The chemical problem at this site on the Acinetobacter DUF192 domain-containing protein was its mixed surface. Aromatic and aliphatic side chains lay among polar and charged groups on strands and loops, so a binder had to match their shape while paying for any water it displaced. The binder here was an antibody Fv. Everything said below about structures and binding outcomes came from computational prediction, and none of it was measured.

Target sequence: MYLNQSGEKFEILVAKSFLARAGGLLFRKKLMSRQCLLITPCRSIHTIGMHYSIDIIFIDAFGYITDIYYDVKPFKVVSASANACSVVEFLGGTLKQLDLSKNNHLFIN

Starting Fv: VH: QVQLVQSGAEVKKPGASVKVSCKASGYTFTYHIMHWVRQAPGQGLEWIGKIFPFYGNSHFNQKFEDRATLTVDRSTSTVYMELSSLRSEDTAVYYCAKEIFGSFDYWGQGTTVTVSS VL: DIQMTQSPSSLSASVGDRVTITCRTSGNINRQLAWYQQKPGKAPKLLIYNAKRLQDAVPSRFSGSGSGTDYTLTISSLQPEDFATYYCQHNYKHSSTFGGGTKVEIK

Here is the predicted structure of the unmutated complex.
């Protein structure tokens, strides 16, 4: 699966199992600049144990952006609004390059 | 070569139901929201609702919420729109449309539904 | 729900004229707006998305502008094939609404 946004193509890594969702990026290689992690279902994430910042998008069941968080430092907990059901995590600094805002649909190809 | 092919014209009596199909090809069906829009003769476009084939969830214009149903068959890449308790005011051309960035880049050919006594 | 007011409902114009169609919304839609062209007996055709982005293969005489609650479609020099009905559409949040349409006719 790929995210295709603003002419940029991102490989989507998916976390669906309980352990994969609980671990998030902790047990994975650092995201490359054109990779993202989709965690589903998910309404809250943490960066405890991480050594780099991430950008975060929460999406609802239709793939619409409910919340955007830029440059989330290690040792943070971030929660989404009531409508969110999934999160997409990017390497910190990625979302400033994309033309995305709340209520936009995240294009997955 | 994205293509949306709809089922043929329907003639119905008041109180009946109609089920219109929309078969998609040329793209990954489950990754794109499908919308339904209708147009009564000589009138503007009216949004009915949408379905996300990935999850199968739907959302409707309030006007249609109690009468419209959207379903998918992922094995055939087909969306179905069912409208119940038909009235003469439901006489229209019904379109399916594929979403991209909230806009509708590909449309089906339209299905004429005529409701008459 | 966000309401859409499209104006004018119709206009008469000649080939070569500059045509301006407006769409006003009841609330800020954050440029989540599209423009469509429809000819009789045909499905609508997407012209502009995200308020100002030109869809592939659409002639450059079409342009979109606006932000917040006020949006405009402009045809810089009307051509014979541009006589049609035009619709705006918002896609803000989950719901969508079309404007009432603008019929562009030969003067």

HC and LC mark the antibody's heavy and light chains, each numbered sequentially. At the start, HC Ile33, Lys50, Phe52, Asn57 and His59 gathered around target Phe62, along with LC His94. Hydrogen bonds included those from HC Glu99 to target Tyr64 and His105, and from LC His94 to target Asp60. Each variant was made from the best design so far, the current lead, and compared with it.

## HC Asn57 to Leu

Changing HC Asn57 to Leu in CDR-H2 was predicted to weaken binding. Asn had rested against target Ala61 and Phe62 and hydrogen-bonded to the Ala61 backbone. The Leu variant could not be placed reliably, so the cause was uncertain, though its branched hydrocarbon may have fitted poorly against this loop. The starting design remained the current lead.

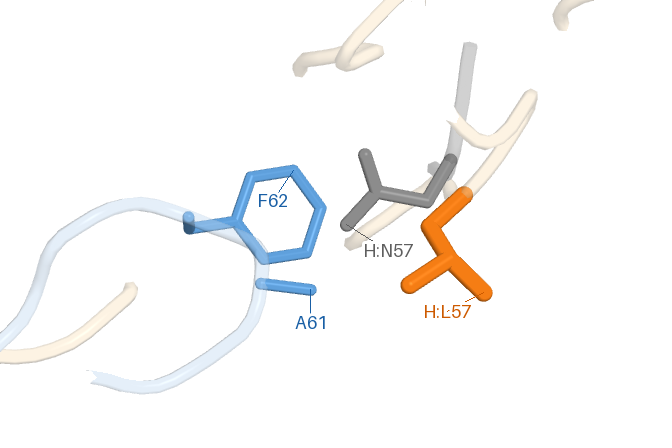
HC Asn57 to Leu, with the old side chain in gray, the new one in orange, and target Ala61 and Phe62 in blue. Only one of the repeated predictions is pictured each time, with dashes for its possible hydrogen bonds; the discussion ignores those that don't recur across predictions.

## HC Gly102 to Leu

With HC Gly102 to Leu in CDR-H3, predicted binding was improved. Gly had made no consistent contact, whereas Leu lay against target Tyr64. Covering part of that ring with a nonpolar side chain plausibly outweighed the loss of a contact elsewhere, between HC Tyr31 and target Asn109. This variant became the current lead.

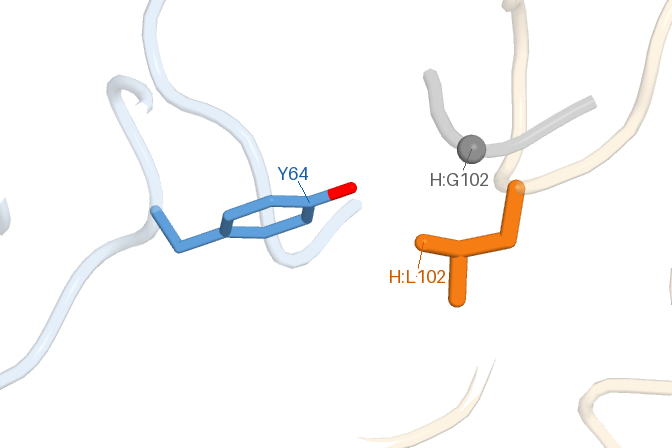
HC Gly102 to Leu beside target Tyr64.

## HC Phe52 to Pro

HC Phe52 to Pro in CDR-H2 made the antibody less likely to bind, by the model. In the current lead, the ring touched target Phe62, Gly63, His105 and Phe107, but the variant had no dependable bound arrangement. Pro probably gave up that broad packing and may also have distorted the loop, and Phe was retained.

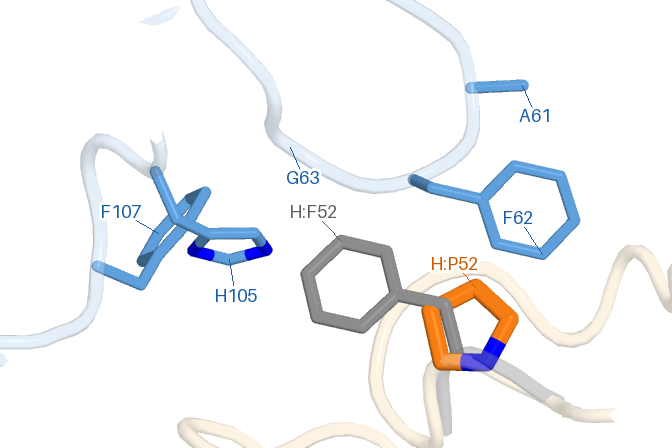
HC Phe52 to Pro, overlaid on the earlier pose, with target Ala61, Phe62, Gly63, His105 and Phe107.

## LC Gln32 to Tyr

LC Gln32 to Tyr in CDR-L1 left predicted binding about the same. Gln had no stable partner, while Tyr reached target His105 and Phe107 and hydrogen-bonded to the His105 backbone. The contacts did not explain why these additions brought no benefit. The change was not kept.

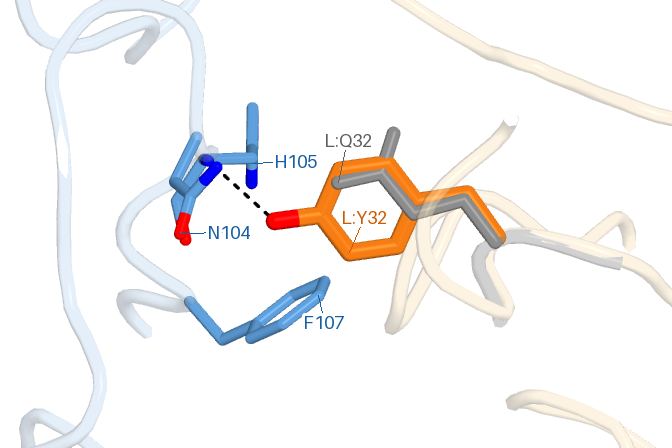
LC Gln32 to Tyr near target Asn104, His105 and Phe107, with the old binder laid onto the new pose.

## HC Phe101 to Leu

In CDR-H3, HC Phe101 to Leu was predicted to be harmless, without being helpful. Phe had only grazed target Asn109, and Leu made no lasting contact, so there was probably little to lose. HC Asn57 regained its hydrogen bond to the target Ala61 backbone in this variant, but the current lead stayed as it was.

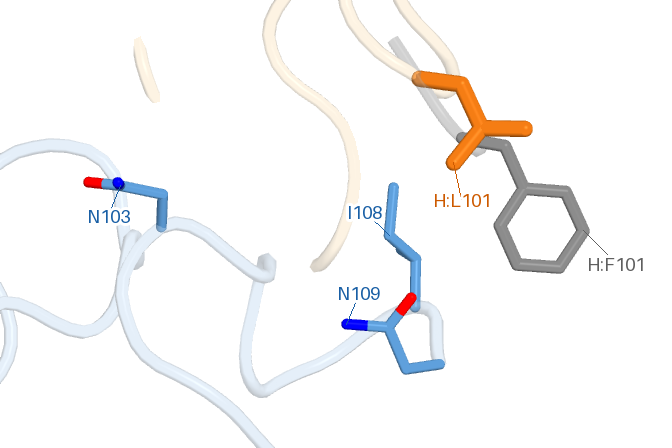
HC Phe101 to Leu with target Asn103, Ile108 and Asn109.

## HC Ile33 to Leu

After HC Ile33 to Leu in CDR-H1, predicted binding was essentially unchanged. Ile sat against target Phe62 and Tyr64 in the current lead, while Leu kept Phe62 and exchanged Tyr64 for His105. Either isomer apparently offered enough hydrocarbon surface for these rings. Ile stayed.

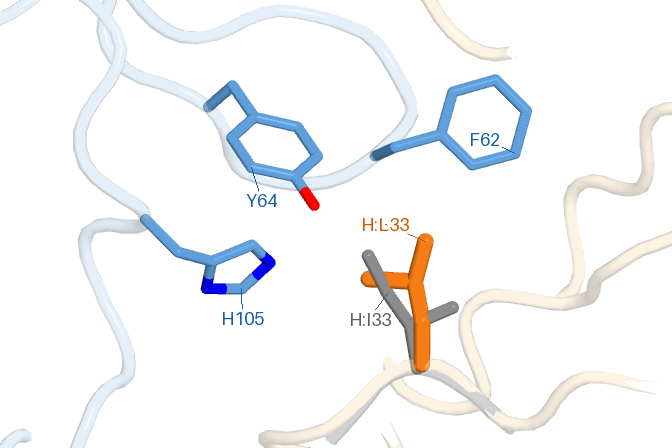
HC Ile33 to Leu among target Phe62, Tyr64 and His105.

## HC Thr30 to Tyr

The variant with HC Thr30 to Tyr in CDR-H1 was about as likely to bind as the current lead, by the model. Thr had not engaged the target, and the longer Tyr reached target Met1. Chain ends are often mobile, which may have made this contact worth little. The change was set aside.

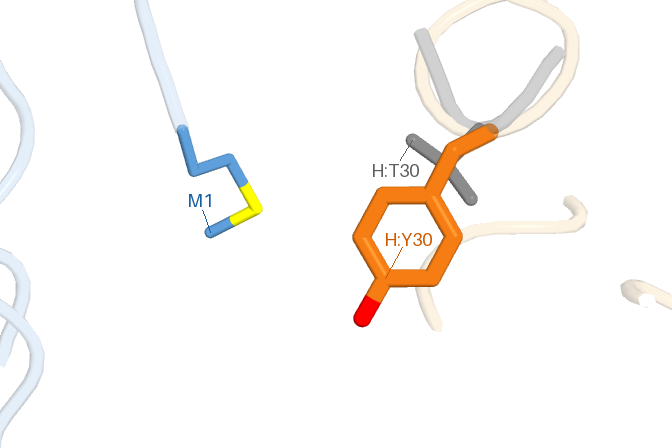
HC Thr30 to Tyr next to target Met1.

## HC Ile33 to Lys

HC Ile33 to Lys was predicted to be harmful. Ile had lain against target Phe62 and Tyr64, and with Lys the model found no convincing placement. A likely reason was the cost of taking a charged group out of water and putting it among those rings. Ile was again retained.

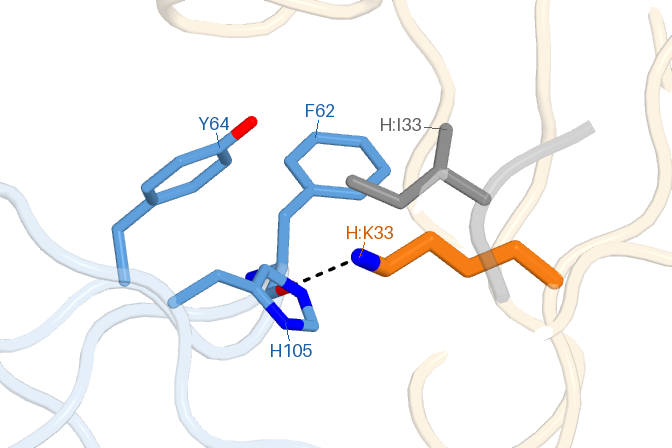
HC Ile33 to Lys with target Phe62, Tyr64 and His105.

## HC Glu99 to Asp

Changing HC Glu99 to Asp in CDR-H3 reduced predicted binding. Glu had hydrogen-bonded to target Tyr64, while the Asp complex was too uncertain to interpret. Asp has the same charge and is one methylene shorter, which suggested that the carboxylate's reach mattered. The current lead kept Glu.

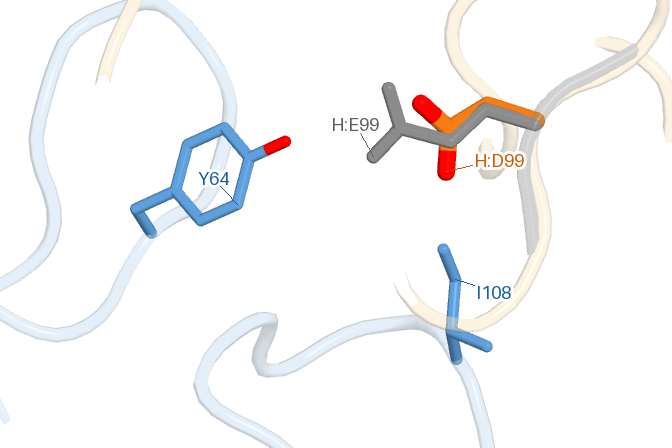
HC Glu99 to Asp, superposed on the earlier pose, with target Tyr64 and Ile108.

## HC Phe101 to Ala

HC Phe101 to Ala made no appreciable difference to predicted binding. The glancing contact with target Asn109 disappeared, and Ala formed nothing consistent in its place. Since the whole ring could go, it seemed to contribute little in this design. The change was not carried forward.

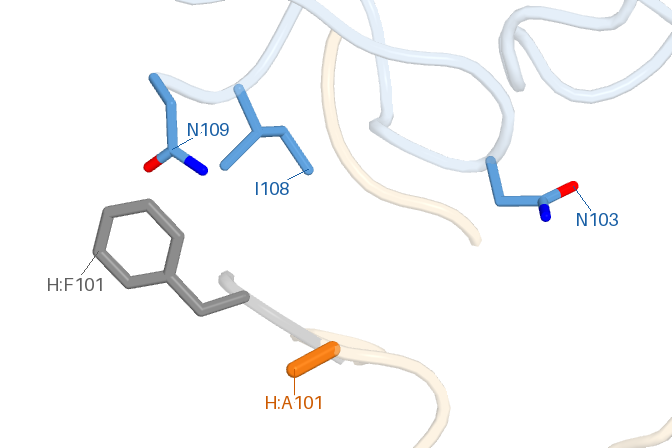
HC Phe101 to Ala near target Asn103, Ile108 and Asn109.

## HC Tyr55 to Phe

HC Tyr55 to Phe in CDR-H2 was predicted to strengthen binding greatly. Tyr had touched target Ala61 and Cys85 and hydrogen-bonded to Ser86. Without the hydroxyl, the ring kept Ala61 and settled against the target strand residues Thr40 and Ile59.

The hydroxyl's need for a polar partner may have held the ring away from this largely nonpolar patch. If so, better burial was worth more than the hydrogen bond. The variant, which also carried HC Leu102, became the current lead.

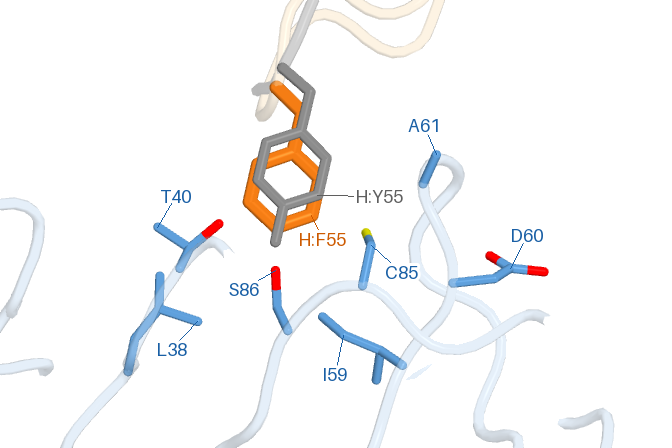
HC Tyr55 to Phe with target Leu38, Thr40, Ile59, Asp60, Ala61, Cys85 and Ser86.

## HC Asn57 to Ala

HC Asn57 to Ala made the antibody more likely to bind, by the model. In the current lead, Asn touched only target Ala61 and made no hydrogen bond to it. Ala contacted both Ala61 and Phe62, and nearby HC Phe55 now also reached target Leu38.

A small side chain probably let CDR-H2 sit closer. That would also fit the poor result with Leu, although Leu was tried in a different background. This variant became the current lead.

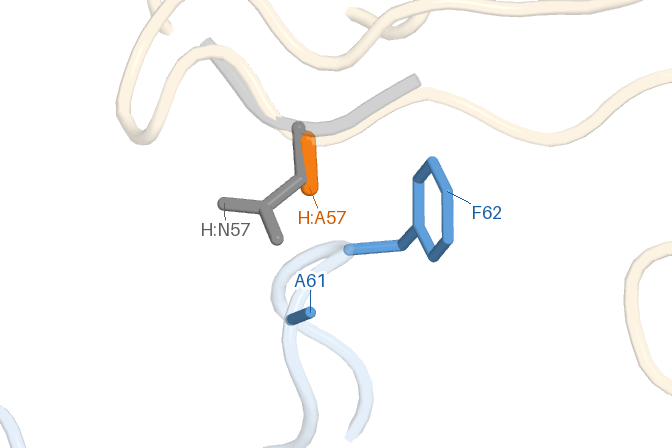
HC Asn57 to Ala beside target Ala61 and Phe62.

## HC Ile33 to Asp

With HC Ile33 to Asp, predicted binding was reduced. Asp still touched target Phe62 but lost Ile's contact with Tyr64. Taken with the Leu and Lys variants, this suggested that the position needed an aliphatic side chain and accepted neither charge well. The change was dropped.

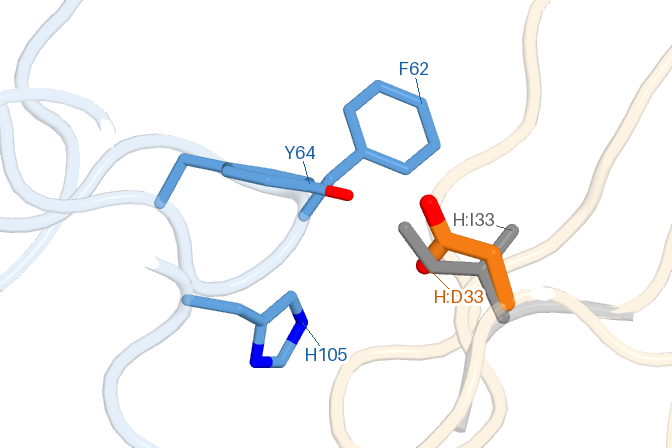
HC Ile33 to Asp among target Phe62, Tyr64 and His105.

## LC Lys93 to Arg

LC Lys93 to Arg in CDR-L3 was predicted to be neutral. Although Lys had touched target Asn103 in the starting design, it had no persistent contact in the current lead, and neither did Arg. Exchanging one unengaged positive residue for another presumably altered little, and Lys stayed.

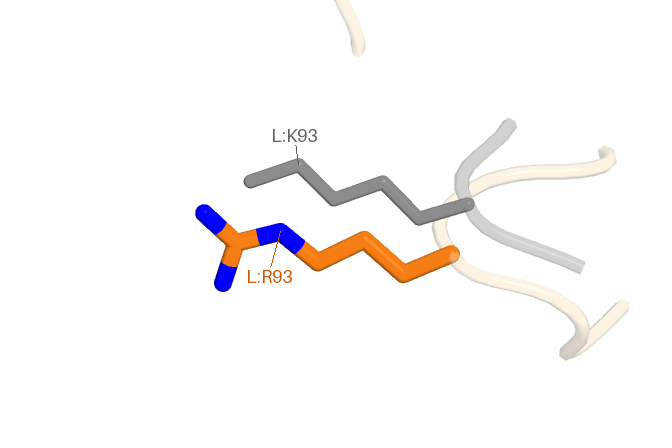
LC Lys93 to Arg, with no target residue close enough to be drawn.

## HC Ile100 to Asn

Changing HC Ile100 to Asn in CDR-H3 left predicted binding roughly unchanged. Ile had rested on target Ile108, which Asn only brushed. This hydrophobic contact near the target's C terminus therefore appeared to carry little weight. The current lead was unaltered.

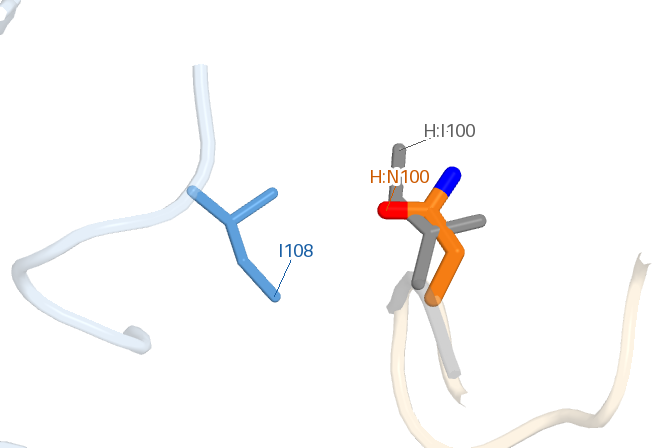
HC Ile100 to Asn next to target Ile108.

## HC Phe55 to Asp

HC Phe55 to Asp was predicted to weaken binding greatly. Phe had covered target Leu38, Thr40, Ile59 and Ala61, and the Asp variant yielded no trustworthy complex. The change probably both emptied that patch and faced it with a charge that preferred water. Phe was kept, consistent with a preference for a nonpolar ring over either Tyr or Asp.

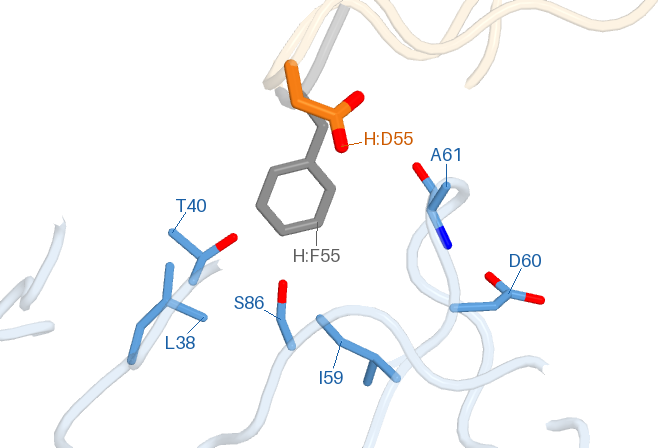
HC Phe55 to Asp, overlaid on the earlier pose, with target Leu38, Thr40, Ile59, Asp60, Ala61 and Ser86.

## HC Ile100 to Trp

The HC Ile100 to Trp variant was neither clearly more nor less likely to bind, by the model. Despite its size, Trp only skimmed target Ile108, where Ile had packed. Similar results with Ile, Asn and Trp implied a permissive position with no pocket to fill. Ile remained.

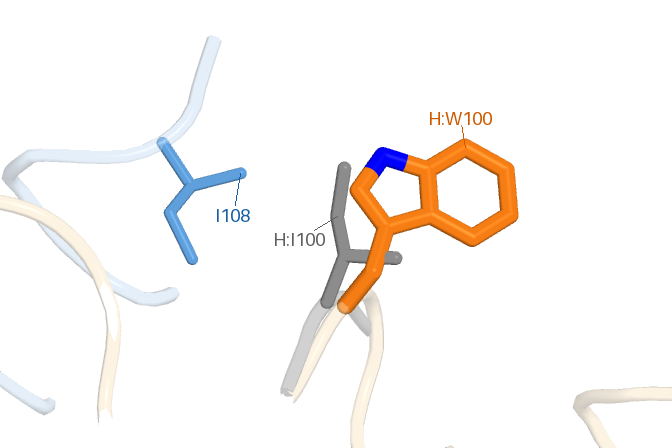
HC Ile100 to Trp beside target Ile108.

## HC Phe101 to Tyr

After HC Phe101 to Tyr, predicted binding was much as before. Phe's marginal contact with target Asn109 was lost, and Tyr found no regular partner. As with Leu and Ala, the side chain here seemed to matter little, and the change was not adopted.

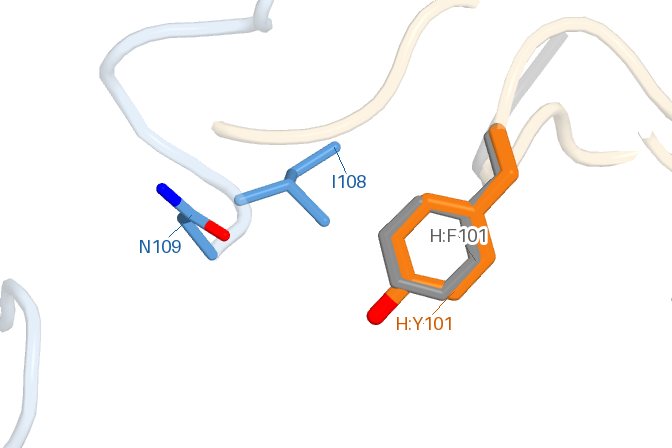
HC Phe101 to Tyr with target Ile108 and Asn109.

## The final design and what the target favored

The best design combined HC Gly102 to Leu, HC Tyr55 to Phe and HC Asn57 to Ala. Its predicted binding was greatly improved over the start, and its interface was modelled with confidence.

Final Fv: VH: QVQLVQSGAEVKKPGASVKVSCKASGYTFTYHIMHWVRQAPGQGLEWIGKIFPFFGASHFNQKFEDRATLTVDRSTSTVYMELSSLRSEDTAVYYCAKEIFLSFDYWGQGTTVTVSS VL: DIQMTQSPSSLSASVGDRVTITCRTSGNINRQLAWYQQKPGKAPKLLIYNAKRLQDAVPSRFSGSGSGTDYTLTISSLQPEDFATYYCQHNYKHSSTFGGGTKVEIK

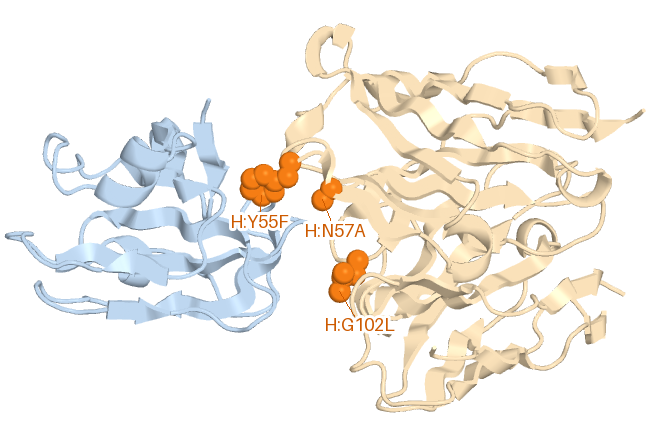
The whole final complex, with the target in pale blue, the binder in pale orange, and the side chains that differ from the start as orange spheres.

The predictions favored close nonpolar packing around the target stretch from Ile59 to Tyr64. In CDR-H2, that meant Phe at HC 55 over target Leu38, Thr40, Ile59 and Ala61, a small Ala at HC 57, and Phe at HC 52 spanning target Phe62, Gly63, His105 and Phe107. Around target Phe62 and Tyr64, they favored Ile or Leu at HC 33, with Leu at HC 102 against Tyr64 and Glu at HC 99 long enough to hydrogen-bond to it. The final model also had HC Phe54 against target Met1, Leu38 and Phe107, and LC His94 bonded to target Asp60, but neither position was varied.

The predictions disfavored either charge at HC 33, a hydroxyl or carboxylate at HC 55, Pro at HC 52, Leu at HC 57 and a shorter acid at HC 99. They were indifferent to the changes tried at HC 30, 100 and 101 and at LC 32 and 93, even when these added contacts. Predicted binding gained most from fitting nonpolar side chains of suitable size against the target's central hydrophobic surface.